# Design review: a nanobody against a GIY-YIG nuclease family protein

The target is a GIY-YIG nuclease family protein from a Leptospiraceae bacterium.

Target sequence: MWFVYLIQGQRGSLYTGITTDPKRRFQEHSARGSRRGARFFHSEKARAMVYLEAALDRSAASKREAEIKRMRRSAKLQLVAAFQAAFASKARNLAWRSAKMVKQPG

Starting nanobody, numbered sequentially along the chain: QVQLQESGGGLVQPGGSLRLSCAASGSISDMYVMGWYRQAPGKQREPVAISARGQPPQYAEPVKGRFTISRDNAQNKVYLQMNSLKPEDTAVYYCWLREWFEPDGSWGQGTQVTVSS

In silico complex, binder last:
């Protein structure tokens, strides 16, 4: 199982990636001095994972990652808004913006 | 702990149909994926179909157009309608659930699907 994600940096930039473990990957991107995090976050710290999408396998995830990377910023923000609206009845959606993605209460 | 209960497997002739069902119970967040994997004898377990809230369903290429996944979010159930079955579809079919922020998913016990004349 793979996921396609967007992480918003502290200056509002959006980073697109794929992972099998969204929690671990966000921790890698947000850890100071981490060699496992993307170089993008060396100049702008990761603030929150603001979008997630499930993908059937790695090939599907990579294809979708490329599609999202080609989107204009406004289209990426529409994905984020639709995703967050689908879960807006949960206070847990706010935790994505504060790097409190370690657990979601049931 | 999430528990998965599968049903609907069996023996069917080529060209026939089966409907698999899976119910999830226990403590589950709202942010999860449900789906089906299968394992044929001597082969690795492979994805078949997945369903997640707010996304269109996704299918492996060999089953596109023949299999349909659907989801009952109120009951935390997922279904797999399998039409135009082929001998190559013979496998144990596993229900699977992954909460997005957990490192691993939960598996059902599997249900045998046999397509044979």
């Amino acid at each position: 199982m793979w996921f396609v994600y967007l992480i918003q940096g502290q200056r509002g930039s959006l980073y697109t990636g794929i992972t099998t473990d969204p929690k671990r990957r966000f921790q890698e991107h947000s850890a100071r001095g981490s060699r496992r995090g993307a170089r993008f976050f060396h100049s702008e710290k990761a603030r929150a994972m603001v979008y997630l999408e499930a993908a059937l396998d790695r090939s599907a995830a990579s294809k979708r990652e490329a599609e999202i990377k080609r989107m204009r910023r406004s289209a990426k923000l529409q994905l984020v808004a639709a995703f967050q609206a689908a879960f807006a009845s949960k206070a847990r959606n706010l935790a994505w913006r504060s790097a409190k993605m370690v657990k979601q209460p049931g | 702990q999430v528990q998965l209960q599968e049903s609907g497997g069996g023996l069917v002739q080529p060209g026939g149909s089966l409907r698999l069902s899976c119910a999830a119970s226990g403590s589950i967040s709202d942010m999860y994926v449900m789906g089906w994997y299968r394992q044929a004898p001597g082969k690795q377990r492979e994805p078949v179909a997945i369903s997640a809230r707010g996304q269109p369903p996704q299918y492996a290429e060999p089953v596109k157009g023949r299999f349909t996944i659907s989801r009952d979010n109120a009951q935390n159930k997922v279904y797999l309608q399998m039409n135009s079955l082929k001998p190559e579809d013979t496998a144990v079919y596993y229900c699977w659930l992954r909460e997005w922020f957990e490192p691993d998913g939960s598996w059902g016990q599997g249900t045998q699907v046999t397509v044979s004349s």

All structures and outcomes here are computed, and none is measured.

## 1. p.Met31Ile, p.Arg53Thr and p.Gln55Phe

With p.Met31Ile in CDR1 and p.Arg53Thr and p.Gln55Phe in CDR2, the binder is predicted to bind less tightly. Binder position 31 still lacks a steady partner, and position 53 stays against target Phe87. Binder Phe55 meets target Tyr51 but loses glutamine's hydrogen bond to the target Ala54 backbone, one possible cost among three substitutions. The starting design remains the baseline.

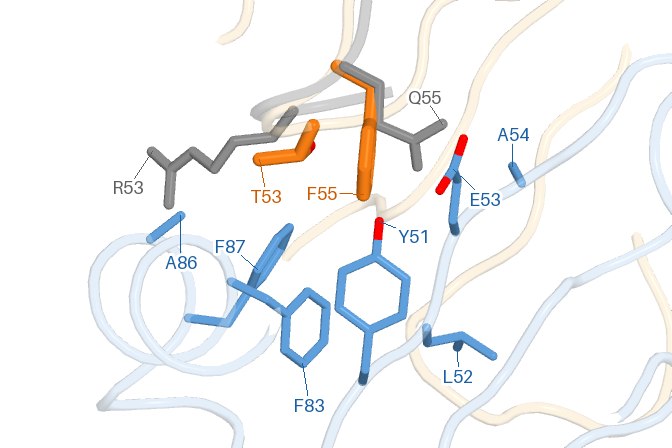
p.Gln55Phe and p.Arg53Thr near target Tyr51, Ala54 and Phe87, with old side chains gray, new ones orange and target residues blue. In every panel, a dashed line is a polar contact in that particular model; the text follows the consensus of the predictions, so the two can differ.

## 2. p.Val33Ser, p.Phe101Ile and p.Pro103Ile

The p.Val33Ser, p.Phe101Ile and p.Pro103Ile variant is modelled as less able to bind. In CDR1, the small, polar Ser33 gives up valine's nonpolar contacts with target Met1 and Phe3. In CDR3, Ile101 trades target Leu52 and Trp96 for Arg97, while binder Ile103 settles against target Asp21. Lost hydrophobic contact may explain the result, and the baseline stands.

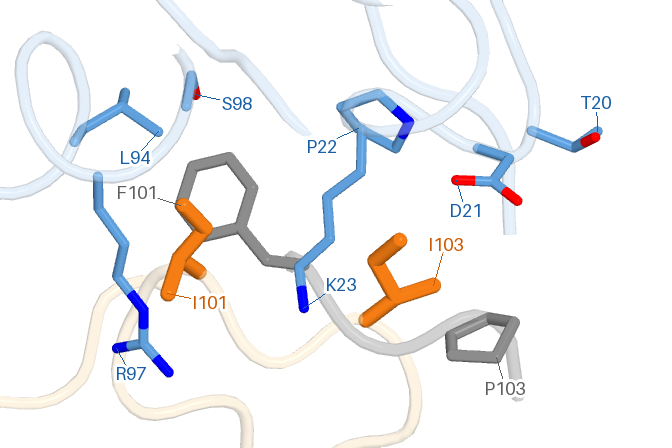
p.Phe101Ile and p.Pro103Ile near target Asp21 and Arg97.

## 3. p.Gln55Phe

Note: p.Gln55Phe alone is expected to weaken the complex. The ring lies against target Tyr51, Glu53 and Phe83, but cannot replace the amide's hydrogen bond to the target Ala54 backbone. This strand seems to prefer a polar partner over extra aromatic surface, and the baseline keeps Gln55.

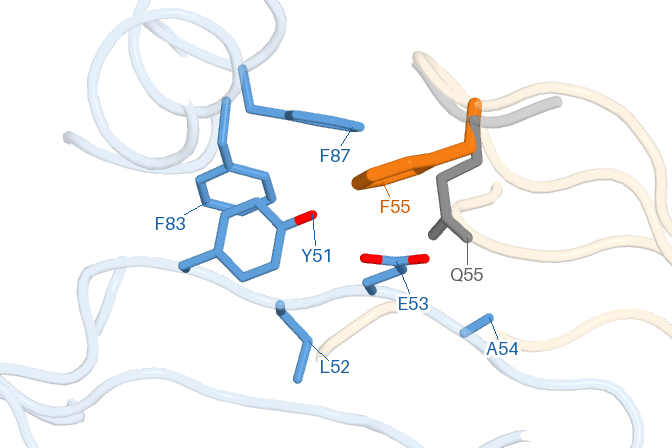
p.Gln55Phe beside target Tyr51, Glu53, Ala54 and Phe83.

## 4. p.Asp30Glu, p.Trp96His and p.Phe101Tyr

With p.Asp30Glu, p.Trp96His and p.Phe101Tyr, the binder is predicted to bind more tightly. Binder Glu30 loses aspartate's salt bridges to target Lys90 and Arg92, and binder His96 only grazes target Met1. Binder Tyr101 keeps target Trp96 but leaves Leu52. Meanwhile, binder Met31 gains target Lys90, and binder Arg98 gains target Met1. These mixed changes do not clearly explain the improvement or single out a substitution. All three enter the baseline.

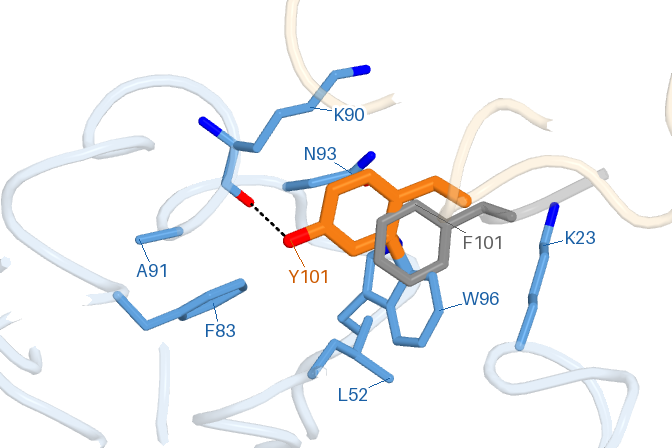
p.Phe101Tyr near target Lys23, Leu52 and Trp96.

## 5. p.Arg53Trp

The p.Arg53Trp variant is expected to be about as able to bind as the baseline. This CDR2 side chain moves from target Phe87 to Lys90, which binder Met31 releases. Binder Val33 gains target Phe3, and binder Tyr101 gains target Pro22 and Lys23. The exchanges may cancel out, and the baseline keeps Arg53.

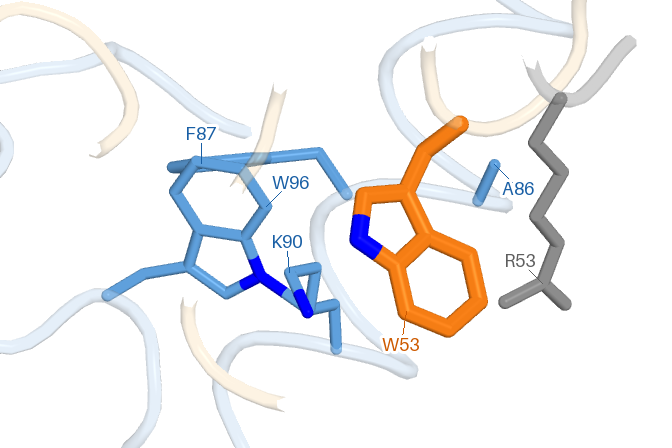
p.Arg53Trp beside target Phe87 and Lys90.

## 6. p.Val33Ile

Note: p.Val33Ile is expected to strengthen the complex. Isoleucine keeps valine's contacts with target Met1 and Ala54 and also reaches Phe3, suggesting that its extra carbon fills a nonpolar gap. Nearby, binder Trp100 trades target Phe3 for Glu53, while binder Arg53 and Tyr101 gain target Ala86 and Pro22, respectively. Ile33 joins the baseline.

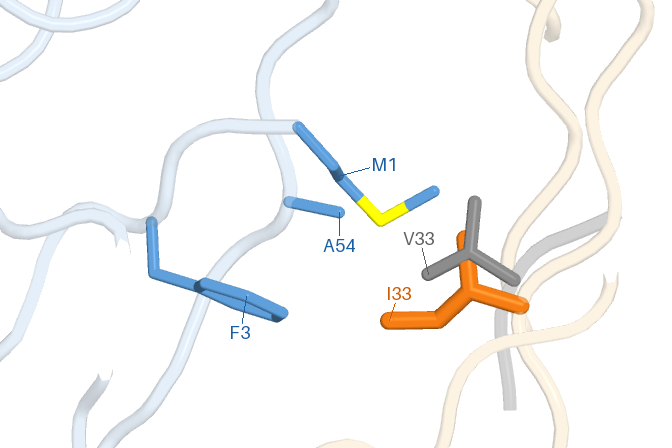
p.Val33Ile among target Met1, Phe3 and Ala54.

## 7. p.Tyr101Lys

With p.Tyr101Lys, predicted binding is less tight. In the baseline, binder Tyr101 nestles among target Pro22, Lys23, Phe26, Met49, Leu52, Asn93, Ala95 and Trp96, with a backbone-to-backbone hydrogen bond to Lys23. Lysine retains only target Trp96, and the salt bridge from binder Glu102 to target Lys23 also disappears. A flexible, charged chain probably fills this largely hydrophobic site poorly, and tyrosine stays.

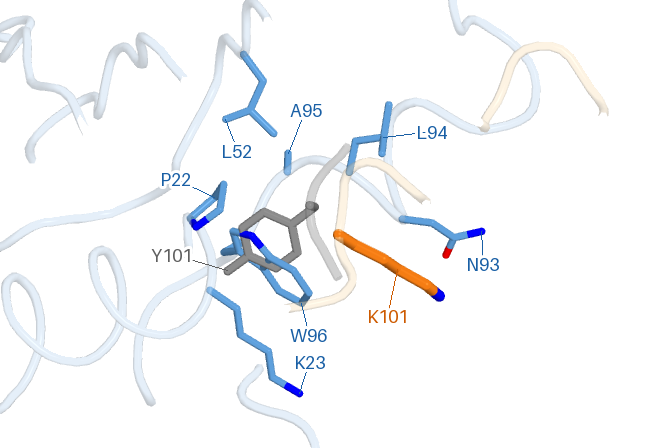
p.Tyr101Lys near target Pro22, Lys23, Leu52 and Trp96.

## 8. p.Tyr59Trp, p.Arg98Lys and p.Pro103Lys

The p.Tyr59Trp, p.Arg98Lys and p.Pro103Lys variant is modelled as far less able to bind. Binder positions 59 and 103 remain peripheral. In CDR3, Lys98 still lies against target Met1 and Phe3 but lacks arginine's hydrogen bond to the target Thr20 backbone. Arginine's reach and geometry may matter beyond its charge, although this step does not isolate it. None is kept.

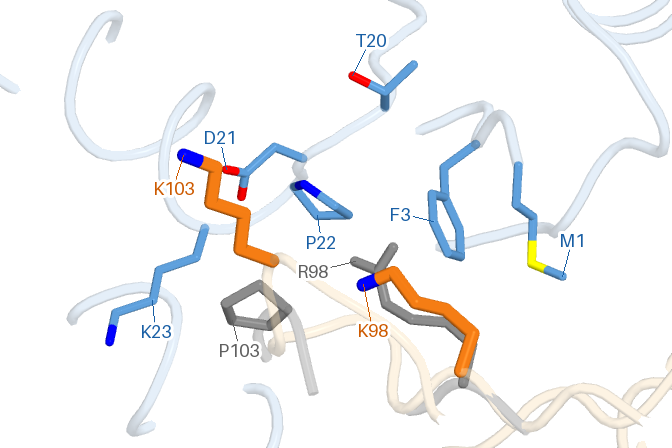
p.Arg98Lys and p.Pro103Lys near target Met1, Phe3, Thr20 and Asp21.

## 9. p.Glu102Ala

Note: p.Glu102Ala is expected to weaken the complex. The CDR3 glutamate rests against target Lys23 and forms a salt bridge with it, whereas alanine finds no steady partner. Binder Tyr101 also loses target Pro22 and Lys23, including the backbone hydrogen bond, so glutamate may help seat its neighbour. The baseline is unchanged.

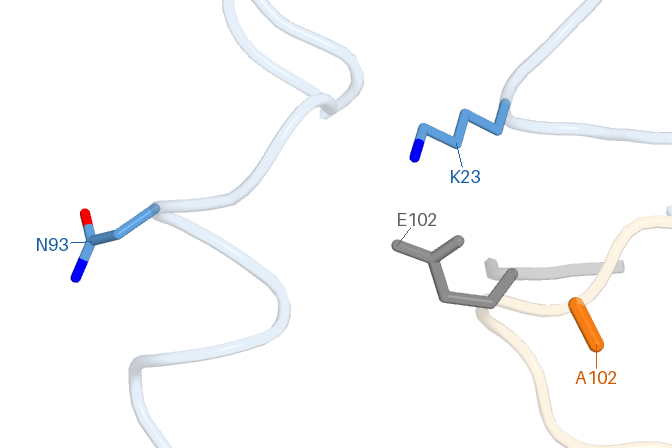
p.Glu102Ala beside target Lys23 and Asn93.

## 10. p.Ile33Val, p.Ala52Glu and p.Tyr59Leu

With p.Ile33Val, p.Ala52Glu and p.Tyr59Leu, the binder is predicted to bind far less tightly. Binder Val33 loses target Phe3, and binder Leu59 stays marginal. In CDR2, Glu52 hydrogen-bonds to the target Ala54 backbone while binder Gln55 loses its own bond there. Glutamate also brings negative charge against target Glu53, which may compound the return to valine. All three are dropped.

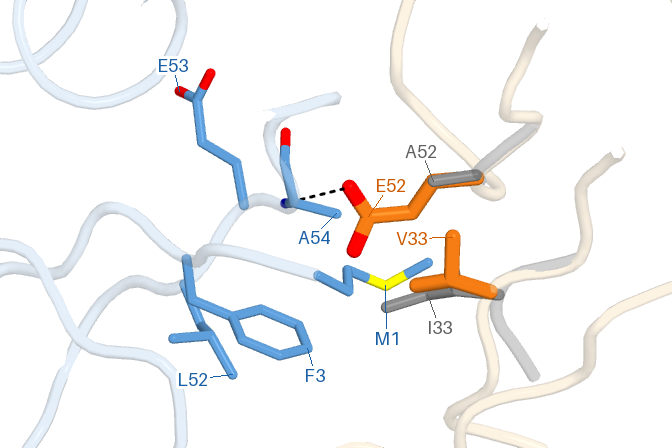
p.Ile33Val and p.Ala52Glu near target Phe3, Glu53 and Ala54.

## 11. p.Trp100Phe

The p.Trp100Phe variant is predicted to be less able to bind. The CDR3 tryptophan spans from the target strand at Leu52 to Ala54 across to helical Phe83 and Phe87. Phenylalanine keeps the strand and gains target Phe3 but loses both helix partners. The larger ring seems necessary to cover that distance, and it stays.

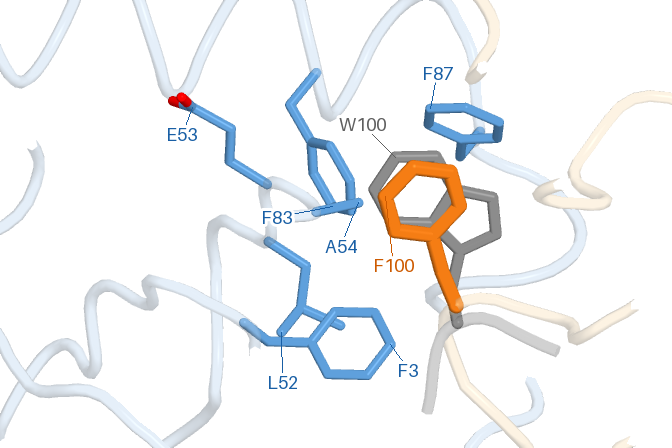
p.Trp100Phe among target Phe3, Leu52, Phe83 and Phe87.

## 12. p.Ile50Val

Note: p.Ile50Val is expected to weaken the complex greatly. The CDR2 isoleucine covers target Ala54, Ala55 and Leu56, while valine reaches only Leu56. Binder Arg98, Tyr101 and Glu102 lose contacts too, suggesting that one missing carbon alters how CDR3 sits. The baseline keeps Ile50.

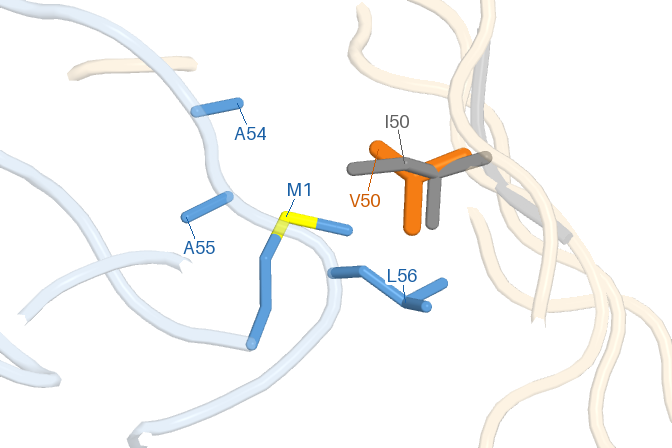
p.Ile50Val beside target Ala54, Ala55 and Leu56.

## 13. p.Met31Thr, p.Ile33Leu and p.Glu99Asp

With p.Met31Thr, p.Ile33Leu and p.Glu99Asp, modelled binding is less tight. Binder Thr31 loses target Phe87 and Lys90, while binder Leu33 keeps isoleucine's partners. Binder Asp99 gains a salt bridge to target Lys90, but binder Arg53 and Trp100 release target Ala86 and Phe87, respectively. A looser fit along this helix may outweigh the new charge pair. None is carried forward.

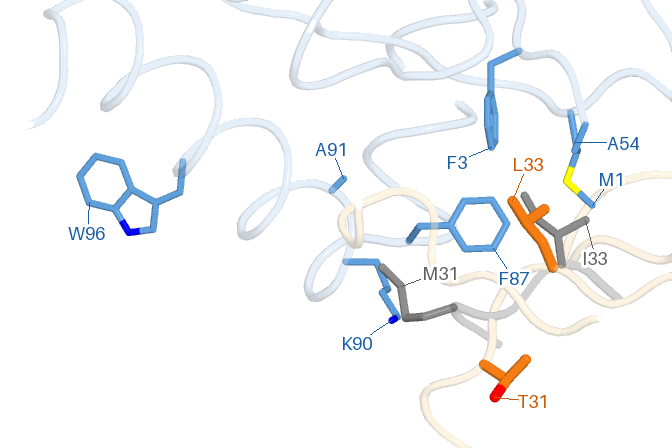
p.Ile33Leu and p.Met31Thr near target Met1, Phe3, Phe87 and Lys90.

## 14. p.Glu30Phe, p.Met31Asp and p.Arg98Leu

The p.Glu30Phe, p.Met31Asp and p.Arg98Leu variant is expected to be far less able to bind. Binder Phe30 reaches target Lys90, and binder Asp31 keeps methionine's partners, though with a charge now against target Phe87. Binder Leu98 retains target Met1 and Phe3 but loses the Thr20 hydrogen bond. That loss echoes step 8, again without being isolated. The baseline stands.

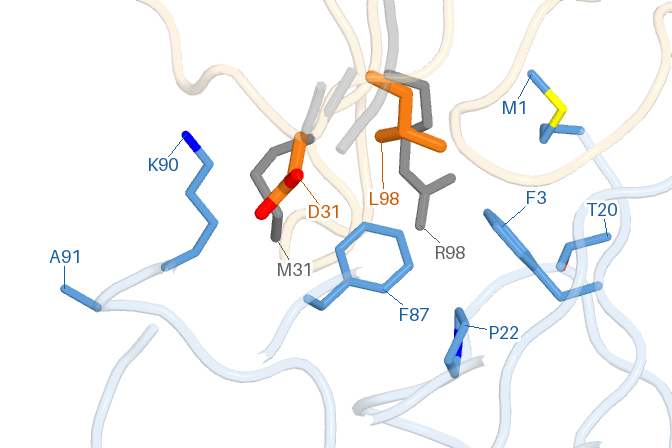
p.Arg98Leu and p.Met31Asp near target Phe3, Thr20, Phe87 and Lys90.

## 15. p.Arg53Val

Note: p.Arg53Val is expected to leave the complex about as strong. Valine stays against target Phe87 but gives up target Ala86, including a hydrogen bond to its backbone. That bond therefore seems to contribute little, perhaps because water can replace it. Arg53 remains in the baseline.

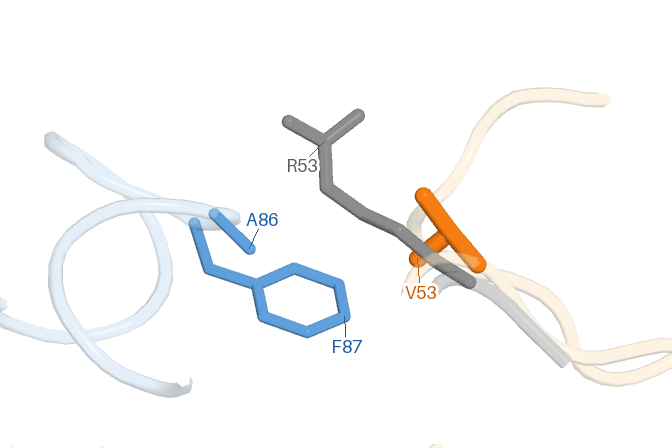
p.Arg53Val beside target Ala86 and Phe87.

## 16. p.Glu102Asp

With p.Glu102Asp, the binder is predicted to bind less tightly. Aspartate keeps the charge but is one carbon shorter and no longer holds target Lys23. Binder Tyr101 loses its backbone hydrogen bond to that lysine and its contact with target Met49. Charge without reach appears insufficient, and glutamate stays.

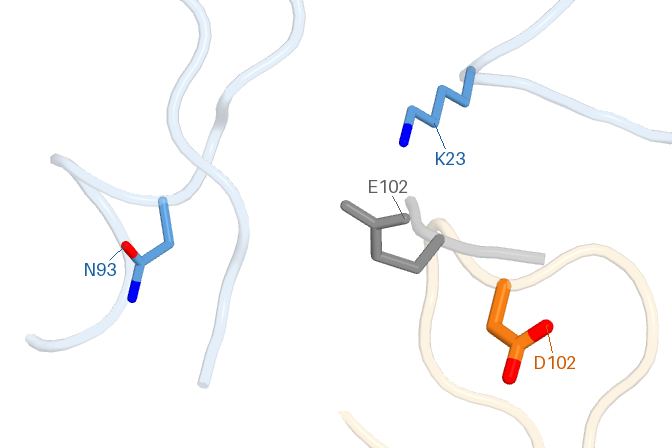
p.Glu102Asp beside target Lys23 and Asn93.

## 17. p.Glu102Tyr

The p.Glu102Tyr variant is modelled as about equally able to bind. Tyrosine forms no salt bridge but still lies along target Lys23, and binder Tyr101 keeps its backbone hydrogen bond despite losing target Leu52. Alongside alanine and aspartate, this suggests that reaching the lysine matters more than pairing with its charge. The baseline keeps Glu102.

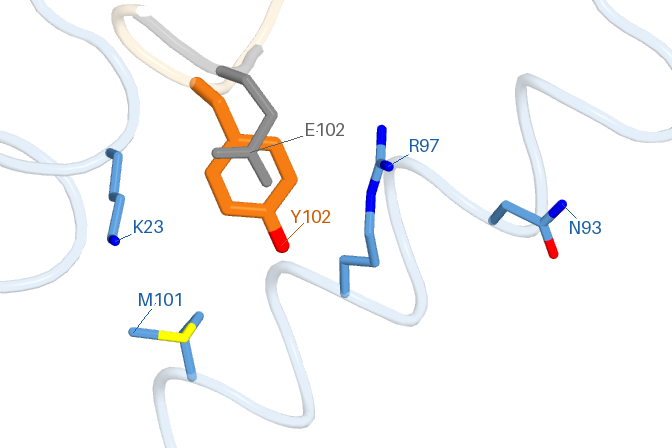
p.Glu102Tyr near target Lys23, Asn93 and Arg97.

## 18. p.Ile33Glu

Note: p.Ile33Glu is expected to weaken the complex greatly. Glutamate loses the contacts with target Met1, Phe3 and Ala54, and the nanobody changes position. Binder Met31 and Arg53 release target Lys90 and Ala86, respectively. Burying a carboxylate in this nonpolar patch is probably too costly, and isoleucine stays.

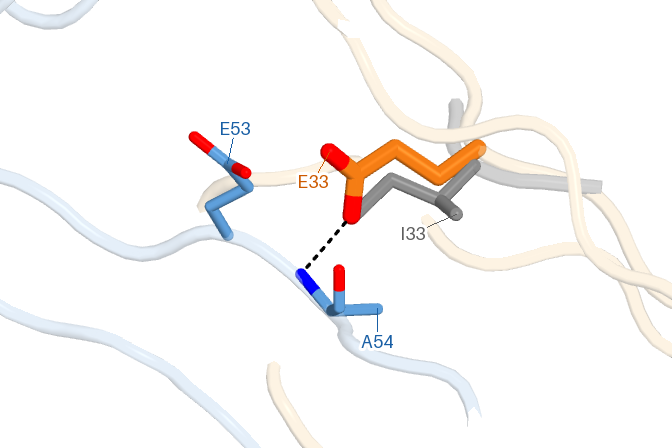
p.Ile33Glu near target Glu53 and Ala54, with the old binder overlaid on the new pose.

## What the predictions favor

The best design carries p.Asp30Glu, p.Trp96His and p.Phe101Tyr from step 4 and p.Val33Ile from step 6. It is predicted to bind more tightly than the start, with moderate confidence in the modelled interface.

Final sequence: QVQLQESGGGLVQPGGSLRLSCAASGSISEMYIMGWYRQAPGKQREPVAISARGQPPQYAEPVKGRFTISRDNAQNKVYLQMNSLKPEDTAVYYCHLREWYEPDGSWGQGTQVTVSS

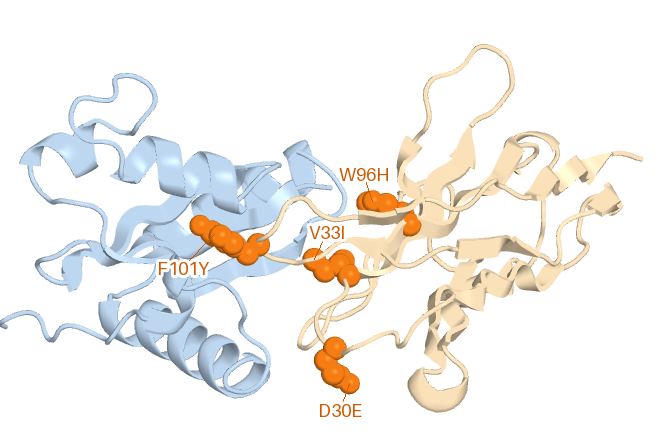
The final complex, with the target pale blue, the binder pale orange and side chains that differ from the start as orange spheres.

The predictions favor isoleucine at binder positions 33 and 50, covering target Met1, Phe3 and Ala54 to Leu56. They also favor large aromatics in CDR3: binder Trp100 to bridge the target's strand and helix, and binder Tyr101 to fill the site around target Phe26 and Trp96.

Binder Gln55 and, less certainly, Arg98 supply useful hydrogen bonds to the target backbone. Binder Gln58 also bonds to the backbone but is untested. Binder position 102 does best with enough length to reach target Lys23, as glutamate or tyrosine, while binder position 53 tolerates valine or tryptophan.

In the binder, the predictions disfavor shortening positions 50, 100 or 102, placing an acid at 33 or lysine at 101, and trading the amide at 55 for a nonpolar ring.